# Reading a Nanobody Interface on RelE, One Substitution at a Time

The surface covered here is mostly helical, with a strand edge beside it. Greasy side chains form its middle, while acidic and basic residues lie around them. A binder must therefore fill a nonpolar patch and also answer charges of both signs.

The target is the bacterial translation repressor RelE, and the binder is a nanobody, a single antibody domain that makes contact through three loops, CDR1, CDR2 and CDR3. Every structure and every verdict on binding below is computed from a modelled interface, not measured, so whether any of these designs really binds is unknown.

Target sequence, RelE: MSYTVVLTNPAKKQIRKLPRSVQEQIIFMLEGLSEDPRPYHSTKLVGHQTAWRIKVGQYRVIYDIFDAELVVSVVRAAHRREVYR

Starting nanobody sequence: QVQLQESGGGLEQPGGSLRLSCATSGVTFILHSMGWYRQAPGKQRELVATFKIYLGAEYADFVEGRFTISRDNAKNTVYLQMNGLRPEDTAVYYCHAAHYDRRSRERVDYWGQGTQVTVSS

Folding the sequences together gives this model.
């Protein structure tokens, strides 16, 4: 059983602003999340019930995992200096 | 072996329309992007329109709403409907597809042979 990967509209806008090669690397990584939403190189975010982070080069992708619905929702993609805090 | 074959190019008048088709074969994996580039003589190849998995359709600014990319998954074919053609649209149009190979961790690009679009004045 695989997860459905969806992107929020803000996440789509953020990803479309990135260099084209980075966009394609993110898309490839997202395909992997449909089969395994918690790969060994991902990190659960402290203080969040569902949020996870994964690195793509200098960029960070933030997503929520909803196991009951089998959904991964990508909520943010930004340069590591800008992702939050 | 992925193969891309374009068709639908030709000579058209300004304001006219053409529909480009790109048939794909040999695909046993998910294509992360499919779309169209163009190259006019003496110019760099440039993106026209693309479908990206999860992100949907994207267009170059110069398209200005005149072109529409579409896909027929049942026929493994991507289309470019070109309306409002202008002389500056004259170029060879290439079908392009890409996937990211998990084993090599490299992007693999596939290109068609190209189809000539000529818009006369």
């Amino acid at each position: 059983m695989s997860y459905t990967v969806v992107l929020t509209n803000p996440a789509k806008k953020q990803i479309r602003k990135l260099p084209r090669s980075v966009q394609e690397q993110i898309i490839f990584m997202l395909e992997g999340l449909s089969e395994d939403p918690r790969p060994y190189h991902s990190t659960k975010l402290v203080g969040h019930q569902t949020a996870w982070r994964i690195k793509v080069g200098q960029y960070r992708v933030i997503y929520d995992i909803f196991d009951a619905e089998l959904v991964v929702s990508v909520v943010r993609a930004a340069h590591r200096r800008e992702v939050y805090r | 072996q992925v193969q891309l074959q374009e068709s639908g190019g030709g000579l058209e008048q300004p304001g006219g329309s053409l529909r480009l088709s790109c048939a794909t074969s040999g695909v046993t994996f998910i294509l992360h992007s499919m779309g169209w580039y163009r190259q006019a003589p003496g110019k760099q190849r440039e993106l026209v329109a693309t479908f990206k998995i999860y992100l949907g359709a994207e267009y170059a600014d110069f398209v200005e709403g005149r072109f529409t990319i579409s896909r027929d998954n049942a026929k493994n074919t991507v289309y470019l409907q070109m309306n409002g053609l202008r002389p500056e649209d004259t170029a060879v149009y290439y079908c392009h597809a890409a996937h990211y190979d998990r084993r090599s961790r490299e992007r693999v690009d596939y290109w068609g042979q190209g189809t000539q679009v000529t818009v006369s004045s």

Residues are numbered sequentially along each chain as shown, not by an antibody scheme. On the target, Val5, Leu7, Ile15, Ile27, Phe28 and Leu30 supply greasy surface, Glu24 and Glu31 negative charge, and Lys12, Arg16 and Arg20 positive charge. Each mutant below is built on the running best, which is at first the starting nanobody.

## Lys52Ile with Leu55Thr

Problem: Both substitutions fall in CDR2. Binder Lys52 hydrogen-bonds to target Gln23 but lies near the like charge of Arg20. Binder Leu55 packs against Lys12, Ile15 and Ile27, and its backbone hydrogen-bonds to Arg16. What happens when both change?

Solution: The pair is predicted to be deleterious, and the running best stays. The model gives no dependable placement for this mutant, so its new contacts can't be read. Threonine is smaller and more polar than leucine, which may suit the greasy pocket less, but the two effects can't be separated.

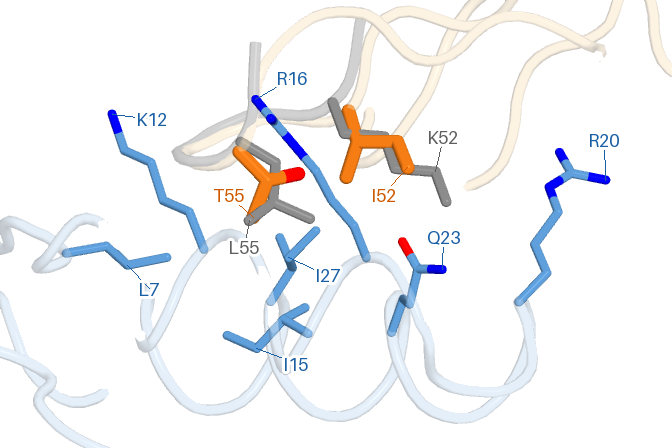
Close-up of Lys52Ile and Leu55Thr (old side chains gray, new ones orange) with target residues Leu7, Lys12, Ile15, Arg16, Arg20, Gln23 and Ile27 in blue. These views use one predicted model apiece and draw its polar contacts as dashes; the description keeps to bonds found in a majority of the models.

## His32Lys with Leu55Tyr

Problem: Binder His32, in CDR1, packs on target Ile27 and hydrogen-bonds to Glu31. Leu55 is again the CDR2 residue set among Lys12, Ile15 and Ile27. Can a lysine and a tyrosine take over?

Solution: This mutant scores below the running best, which is kept. Its pose is too uncertain to show what the new residues touch. One plausible reason is that tyrosine is bulkier than leucine and carries a polar hydroxyl, though the lysine may share the blame.

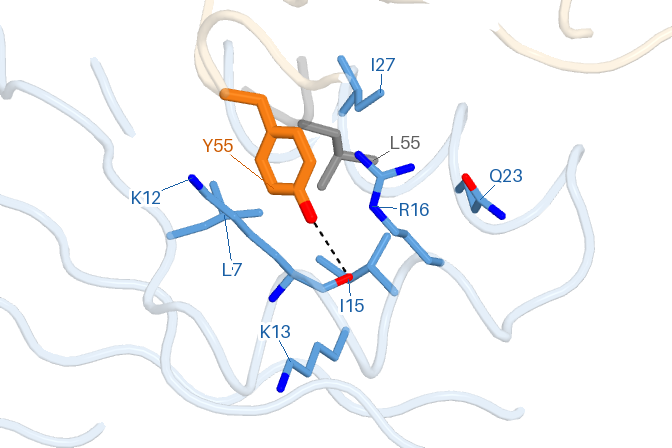
Close-up of Leu55Tyr with target residues Leu7, Lys12, Lys13, Ile15, Arg16, Gln23 and Ile27.

## Tyr54Asn

Problem: Binder Tyr54, in CDR2, has the broadest contact of the starting interface, packing on target Val5, Leu7, Ile27, Leu30 and Glu31. How does asparagine fare there?

Solution: Asparagine is predicted to be deleterious, and here the substitution stands alone, so the loss belongs to it. No trustworthy pose emerges. The likely reason is that a small, polar side chain can't replace an aromatic ring against so much nonpolar surface. The running best is unchanged.

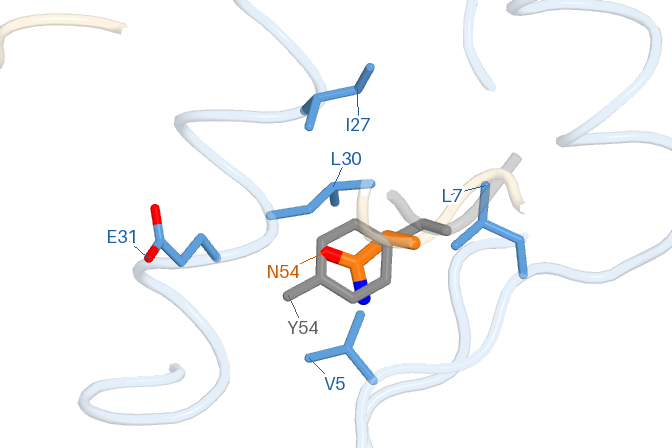
Close-up of Tyr54Asn with target residues Val5, Leu7, Ile27, Leu30 and Glu31.

## Gly56His with Asp101Glu

Problem: Binder Gly56, in CDR2, makes only marginal contact with target Arg16. Asp101, in CDR3, has no lasting contact with the target. Do a larger residue at one site and a longer acid at the other matter?

Solution: The double mutant ranks lower, so neither substitution is carried forward. The placement is unreliable, and the old contacts offer little explanation. Histidine does add bulk where glycine had no side chain, which may crowd the loop against the target.

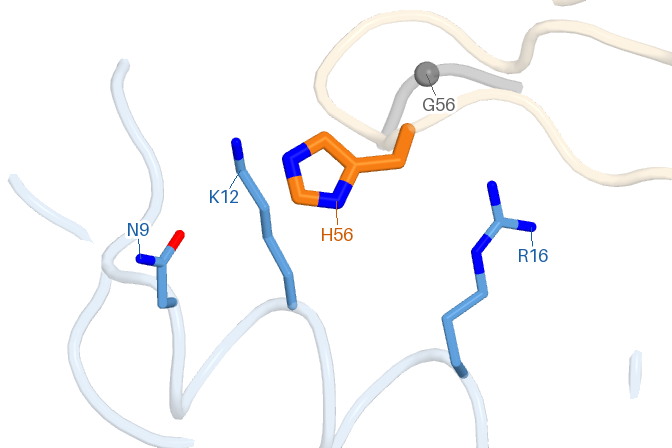
Close-up of Gly56His with target residues Asn9, Lys12 and Arg16.

## Gly56Ser with Arg102Ala

Problem: Gly56 changes again, this time to a small polar residue. Binder Arg102, in CDR3, packs on target Phe28 and forms a salt bridge with Glu31. What follows when alanine replaces it?

Solution: Against the running best, this mutant is predicted to be deleterious and is set aside. Its contacts can't be read with confidence. Alanine has no charge to pair with Glu31, a likely part of the loss, but serine came along and its share is unknown.

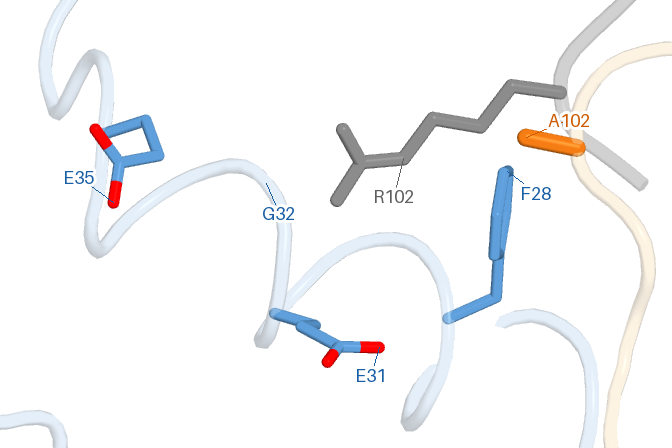
Close-up of Arg102Ala with target residues Phe28, Glu31, Gly32 and Glu35.

## Ser33Lys with Tyr54Pro

Problem: Binder Ser33, in CDR1, has no lasting contact with the target. Tyr54 still covers the greasy patch from Val5 to Leu30 and touches Glu31. Can lysine and proline serve in their places?

Solution: The answer is again a lower score, and the running best holds. The model reaches no firm pose. Proline lacks tyrosine's aromatic ring, so lost packing is a reasonable inference, although the new lysine clouds the reading.

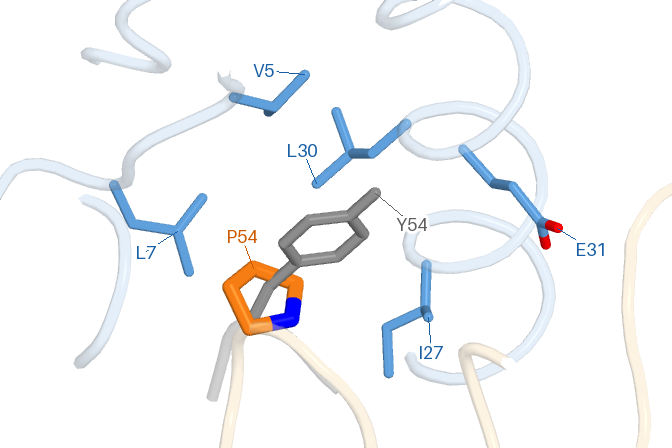
Close-up of Tyr54Pro with target residues Val5, Leu7, Ile27, Leu30 and Glu31.

## Ser33Arg with Leu55Ser

Problem: Ser33, without steady contact, becomes arginine. Leu55, which packs on target Lys12, Ile15 and Ile27 and hydrogen-bonds to Arg16 through its backbone, becomes serine. Is this exchange an improvement?

Solution: It is predicted to be deleterious, leaving the running best in place. No contacts can be assigned with confidence. Serine is small and polar, a poor match for nonpolar neighbors, but this mutant can't say whether the arginine helps or harms.

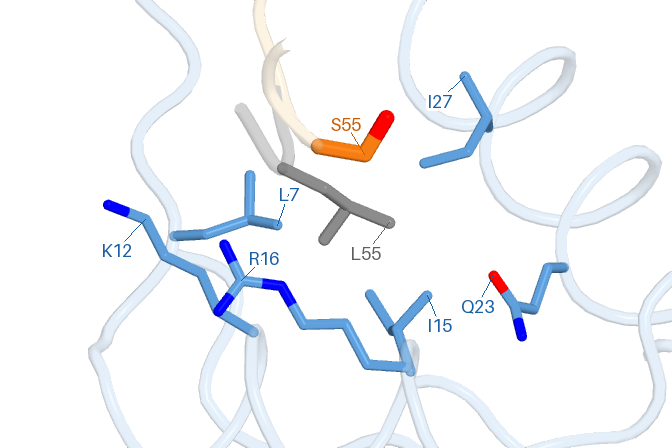
Close-up of Leu55Ser with target residues Leu7, Lys12, Ile15, Arg16, Gln23 and Ile27.

## Lys52Leu with Ala98Met

Problem: Binder Lys52 hydrogen-bonds to target Gln23 while sitting near Arg20, another positive charge. Ala98, in CDR3, has no steady target contact. What do two larger nonpolar side chains do here?

Solution: The mutant scores above the running best and replaces it. Leu52 packs on Arg20 and Ile27, Met98 packs on Glu24, and Tyr100 now reaches Glu24 too. In exchange, Leu55 gives up its packing on Lys12, and Glu58 loses its packing and salt bridge with Arg16. Removing a like charge beside Arg20 may help, but the gain belongs to the pair.

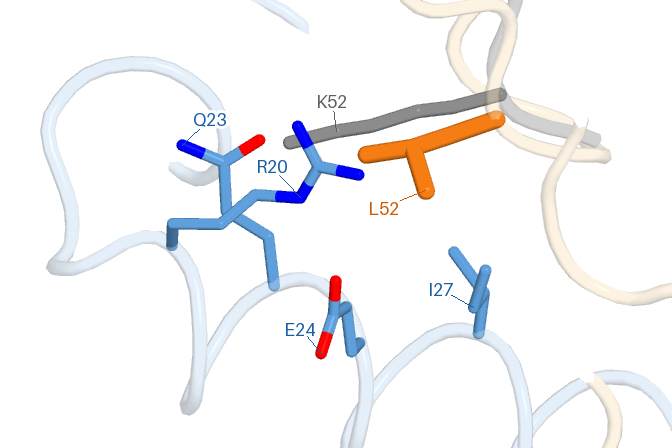
Close-up of Lys52Leu with target residues Arg20, Gln23, Glu24 and Ile27.

## Tyr100His with Arg102Trp

Problem: Both residues are in CDR3. In the new running best, Tyr100 packs on target Glu24 and Phe28. Arg102 packs on Phe28, hydrogen-bonds to that residue's backbone and forms a salt bridge with Glu31. Would histidine and tryptophan do as well?

Solution: They rank lower and are not kept. His100 packs only on Phe28, while Trp102 packs on Phe28 and Glu35 without the salt bridge or hydrogen bond. Tyr54 gains a hydrogen bond to Glu31. Tryptophan's lack of positive charge near Glu31 is a probable cost, though the histidine may add to it.

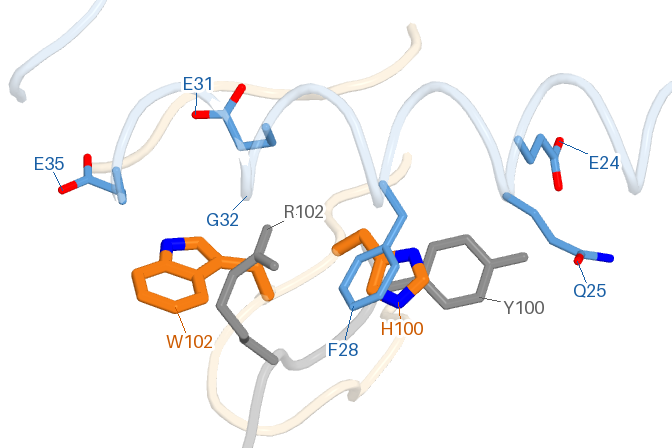
Close-up of Tyr100His and Arg102Trp with target residues Glu24, Gln25, Phe28, Glu31, Gly32 and Glu35.

## His32Tyr with Ala57Asp

Problem: In the running best, binder His32 packs on target Ile27, Phe28 and Glu31. Ala57, in CDR2, hydrogen-bonds to Arg16 through its backbone. How does the interface take a tyrosine and an aspartate?

Solution: Badly, by a wide margin: the pair is predicted to be strongly deleterious, and the running best remains. No dependable pose is left to examine. Aspartate's opposite charge might have been expected to suit Arg16, so the contacts don't explain the size of the drop, nor which substitution causes it.

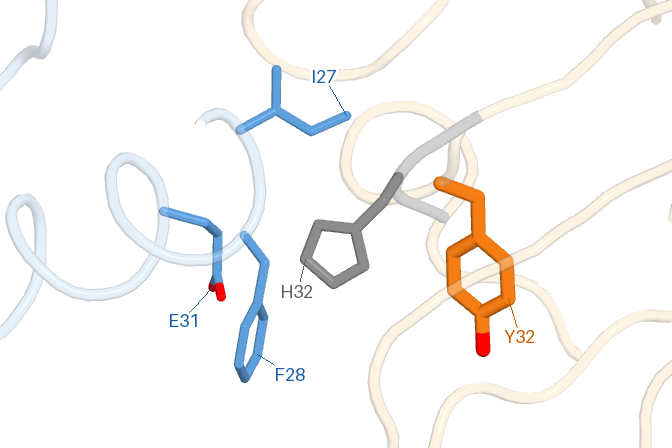
Close-up of His32Tyr, laid onto the earlier design's pose, with target residues Ile27, Phe28 and Glu31.

## Tyr54Phe with Ser104Thr

Problem: Phenylalanine keeps the ring of Tyr54 but drops its hydroxyl, against the same Val5, Leu7, Ile27, Leu30 and Glu31 of the target. Ser104, in CDR3, has no lasting contact. Does either detail count?

Solution: The mutant is predicted to be neutral, and the running best stays as it was. Phe54 keeps every packing contact, Thr104 still touches nothing steadily, and Ile53 gains packing on Glu31. The ring, rather than the hydroxyl, probably does most of the work at position 54.

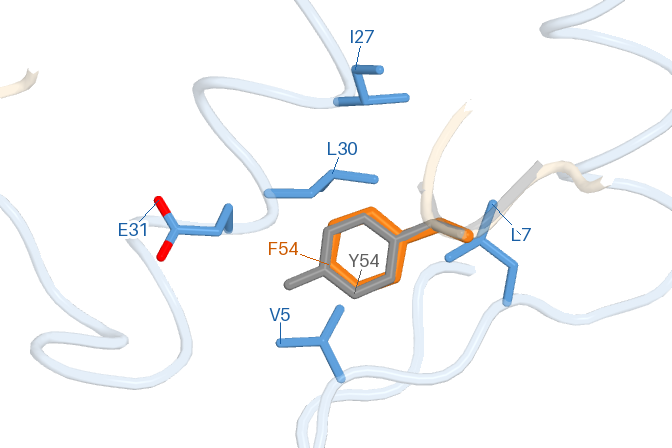
Close-up of Tyr54Phe with target residues Val5, Leu7, Ile27, Leu30 and Glu31.

## Arg107Ser

Problem: Binder Arg107, in CDR3, forms a salt bridge with target Glu24. What does the interface lose or gain with a short, uncharged serine?

Solution: This single substitution ranks far lower, and Arg107 stays. The pose is no longer dependable. Serine can't pair its charge with Glu24 because it has none, and that is the likeliest reason for so large a predicted loss.

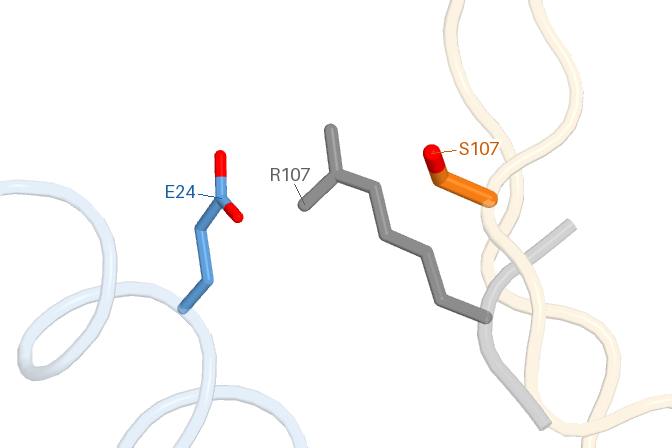
Close-up of Arg107Ser with target residue Glu24.

## Thr50Ser

Problem: Binder Thr50, in CDR2, packs on target Arg20 and hydrogen-bonds to it. Serine is one methyl group smaller. Is that methyl important?

Solution: Apparently not, since the substitution is predicted to be neutral. It is not adopted. Ser50 keeps the hydrogen bond but not the packing, and Ser33 gains a hydrogen bond to Arg20, which may offset the loss.

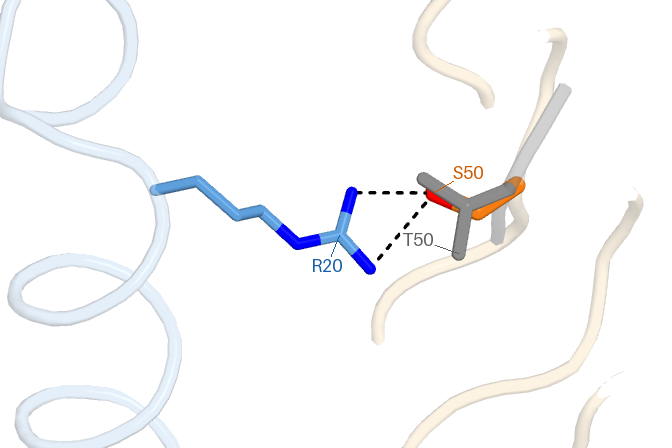
Close-up of Thr50Ser with target residue Arg20.

## Ser33Lys with Glu58Tyr

Problem: Binder Ser33 now brushes target Arg20. Glu58, in CDR2, has only light contact with Arg16, Arg20 and Gln23. What if the first becomes basic and the second aromatic?

Solution: The mutant scores below the running best and goes no further. Lys33 forms a salt bridge with Glu31, Tyr58 packs on Arg20, and Leu55 regains Lys12. Yet Ile30 loses Glu31, His32 loses Phe28 and Met98 loses Glu24. Tyr58 also removes a negative charge from a basic neighborhood, a possible cost that can't be isolated.

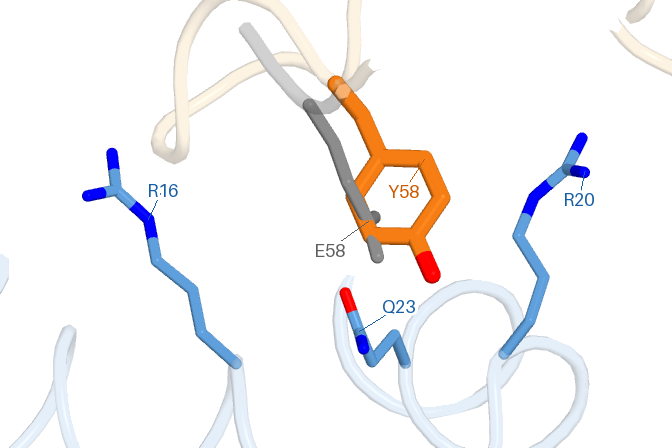
Close-up of Glu58Tyr with target residues Arg16, Arg20 and Gln23.

## Leu55Pro

Problem: In the running best, binder Leu55 packs on target Ile15 and Ile27, and its backbone hydrogen-bonds to Arg16. Proline is also nonpolar. Is that enough?

Solution: It is not: proline alone is predicted to be strongly deleterious, and leucine remains. The model finds no reliable placement. Proline is nonpolar but smaller than leucine and restricts the backbone, so both the packing and the hydrogen bond may suffer.

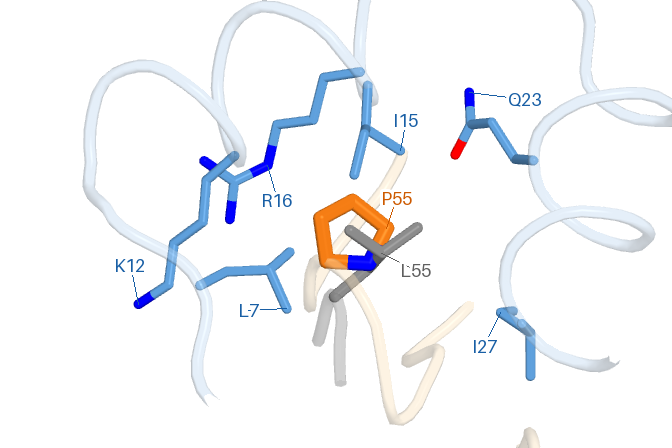
Close-up of Leu55Pro with target residues Leu7, Lys12, Ile15, Arg16, Gln23 and Ile27.

## Tyr100Ile

Problem: Binder Tyr100 packs on target Glu24 and Phe28 from CDR3. Isoleucine trades the aromatic ring for a smaller, fully nonpolar side chain. How does it compare?

Solution: Isoleucine is predicted to be beneficial on its own, and this mutant becomes the running best. Ile100 still packs on Glu24 and Phe28, while Ile30 loses Glu31 and His32 loses Phe28. The contacts don't account for the gain; a nonpolar side chain beside Phe28 is at least compatible with it.

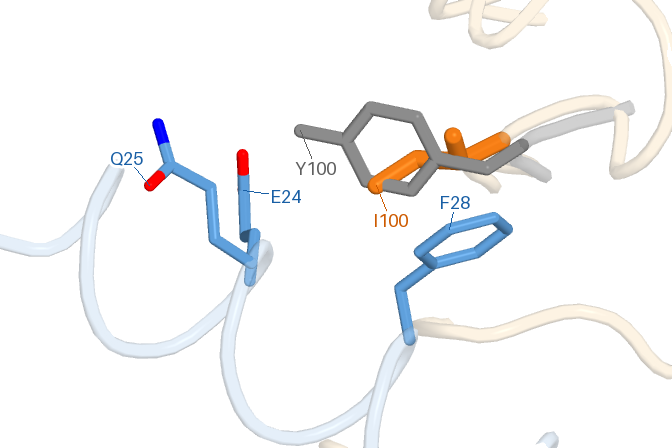
Close-up of Tyr100Ile with target residues Glu24, Gln25 and Phe28.

## Ser33Arg with Ile53Leu

Problem: Binder Ser33 barely meets target Arg20, and Ile53, in CDR2, packs on Ile27. Arginine brings length and charge to the first site, while leucine reshapes a greasy side chain at the second. What is the joint effect?

Solution: Together they rank higher, and the mutant takes over as the running best. Arg33 forms a salt bridge with Glu24 and packs on Glu24 and Arg20, despite the like charge of the latter. Leu53 packs on Ile27 and Glu31. Ile30 and His32 recover their lost contacts, and Glu58 forms a salt bridge with Arg20, while Thr50 and Leu52 let go of Arg20. The new charge pair with Glu24 is a likely contributor, but the two substitutions aren't separated.

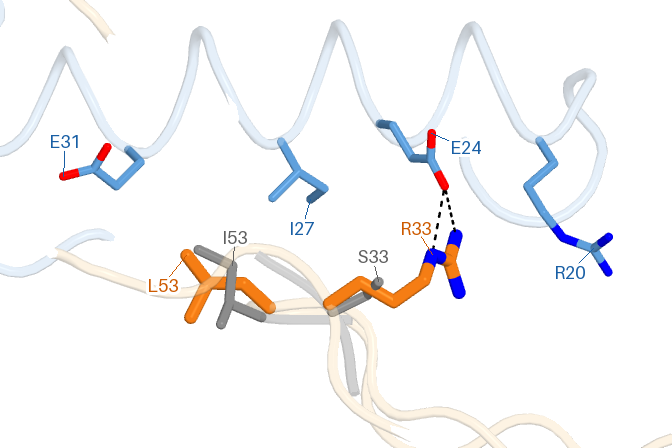
Close-up of Ser33Arg and Ile53Leu with target residues Arg20, Glu24, Ile27 and Glu31.

## Gly56Pro with Arg102Ile

Problem: In the running best, the backbone of Gly56 hydrogen-bonds to target Arg16. Arg102 packs on Phe28, hydrogen-bonds to its backbone and forms a salt bridge with Glu31. Can proline and isoleucine replace them?

Solution: The pair is predicted to be deleterious by a large margin and is dropped. No dependable pose remains. Isoleucine could still meet Phe28 but has no charge for Glu31, a probable part of the loss; proline's share is unknown.

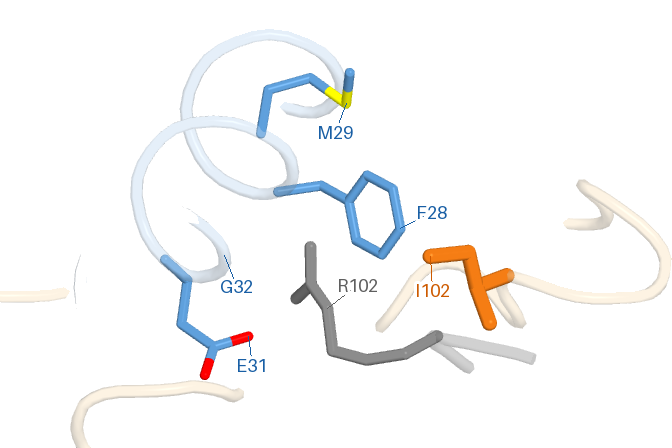
Close-up of Arg102Ile, laid onto the earlier design's pose, with target residues Phe28, Met29, Glu31 and Gly32.

## The Design That Remains

The best design overall carries Ser33Arg, Lys52Leu, Ile53Leu, Ala98Met and Tyr100Ile. It is predicted to rank far above the starting nanobody, with a confidently modelled interface.

Final nanobody sequence: QVQLQESGGGLEQPGGSLRLSCATSGVTFILHRMGWYRQAPGKQRELVATFLLYLGAEYADFVEGRFTISRDNAKNTVYLQMNGLRPEDTAVYYCHAMHIDRRSRERVDYWGQGTQVTVSS

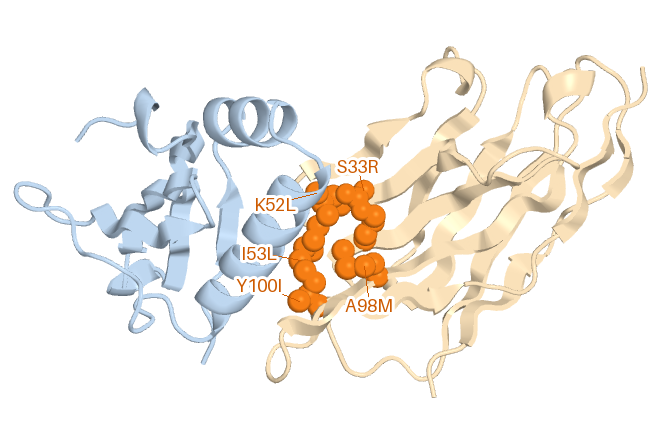
The whole final complex, with the target pale blue, the binder pale orange and the side chains that differ from the start shown as orange spheres.

## What This Target Wants From a Binder

For the greasy patch, the predictions favor an aromatic ring at position 54, where tyrosine and phenylalanine serve about equally and asparagine does not. They favor leucine at 55: proline alone fails there, and threonine, serine and tyrosine fail in company. Nonpolar residues at 52, 53, 98 and 100 accompany the gains, but only isoleucine at 100 is shown to help by itself.

For the acidic residues, the predictions favor arginine at 107, facing Glu24, and its loss to serine is costly. Arginine at 102, facing Glu31 and Phe28, looks worth keeping, since alanine, tryptophan and isoleucine all rank lower, though always beside another change. Arginine at 33 can also reach Glu24, but it appears in both a losing and a winning pair.

Near Arg16 and Arg20, glutamate at 58 offers a matching charge, while position 50 tolerates threonine or serine. Glycine at 56 is best left alone on present evidence, as histidine, serine and proline each belong to a losing pair. The things to avoid are small polar residues against the greasy patch, lost positive charge opposite Glu24 and, more tentatively, opposite Glu31, and proline at position 55.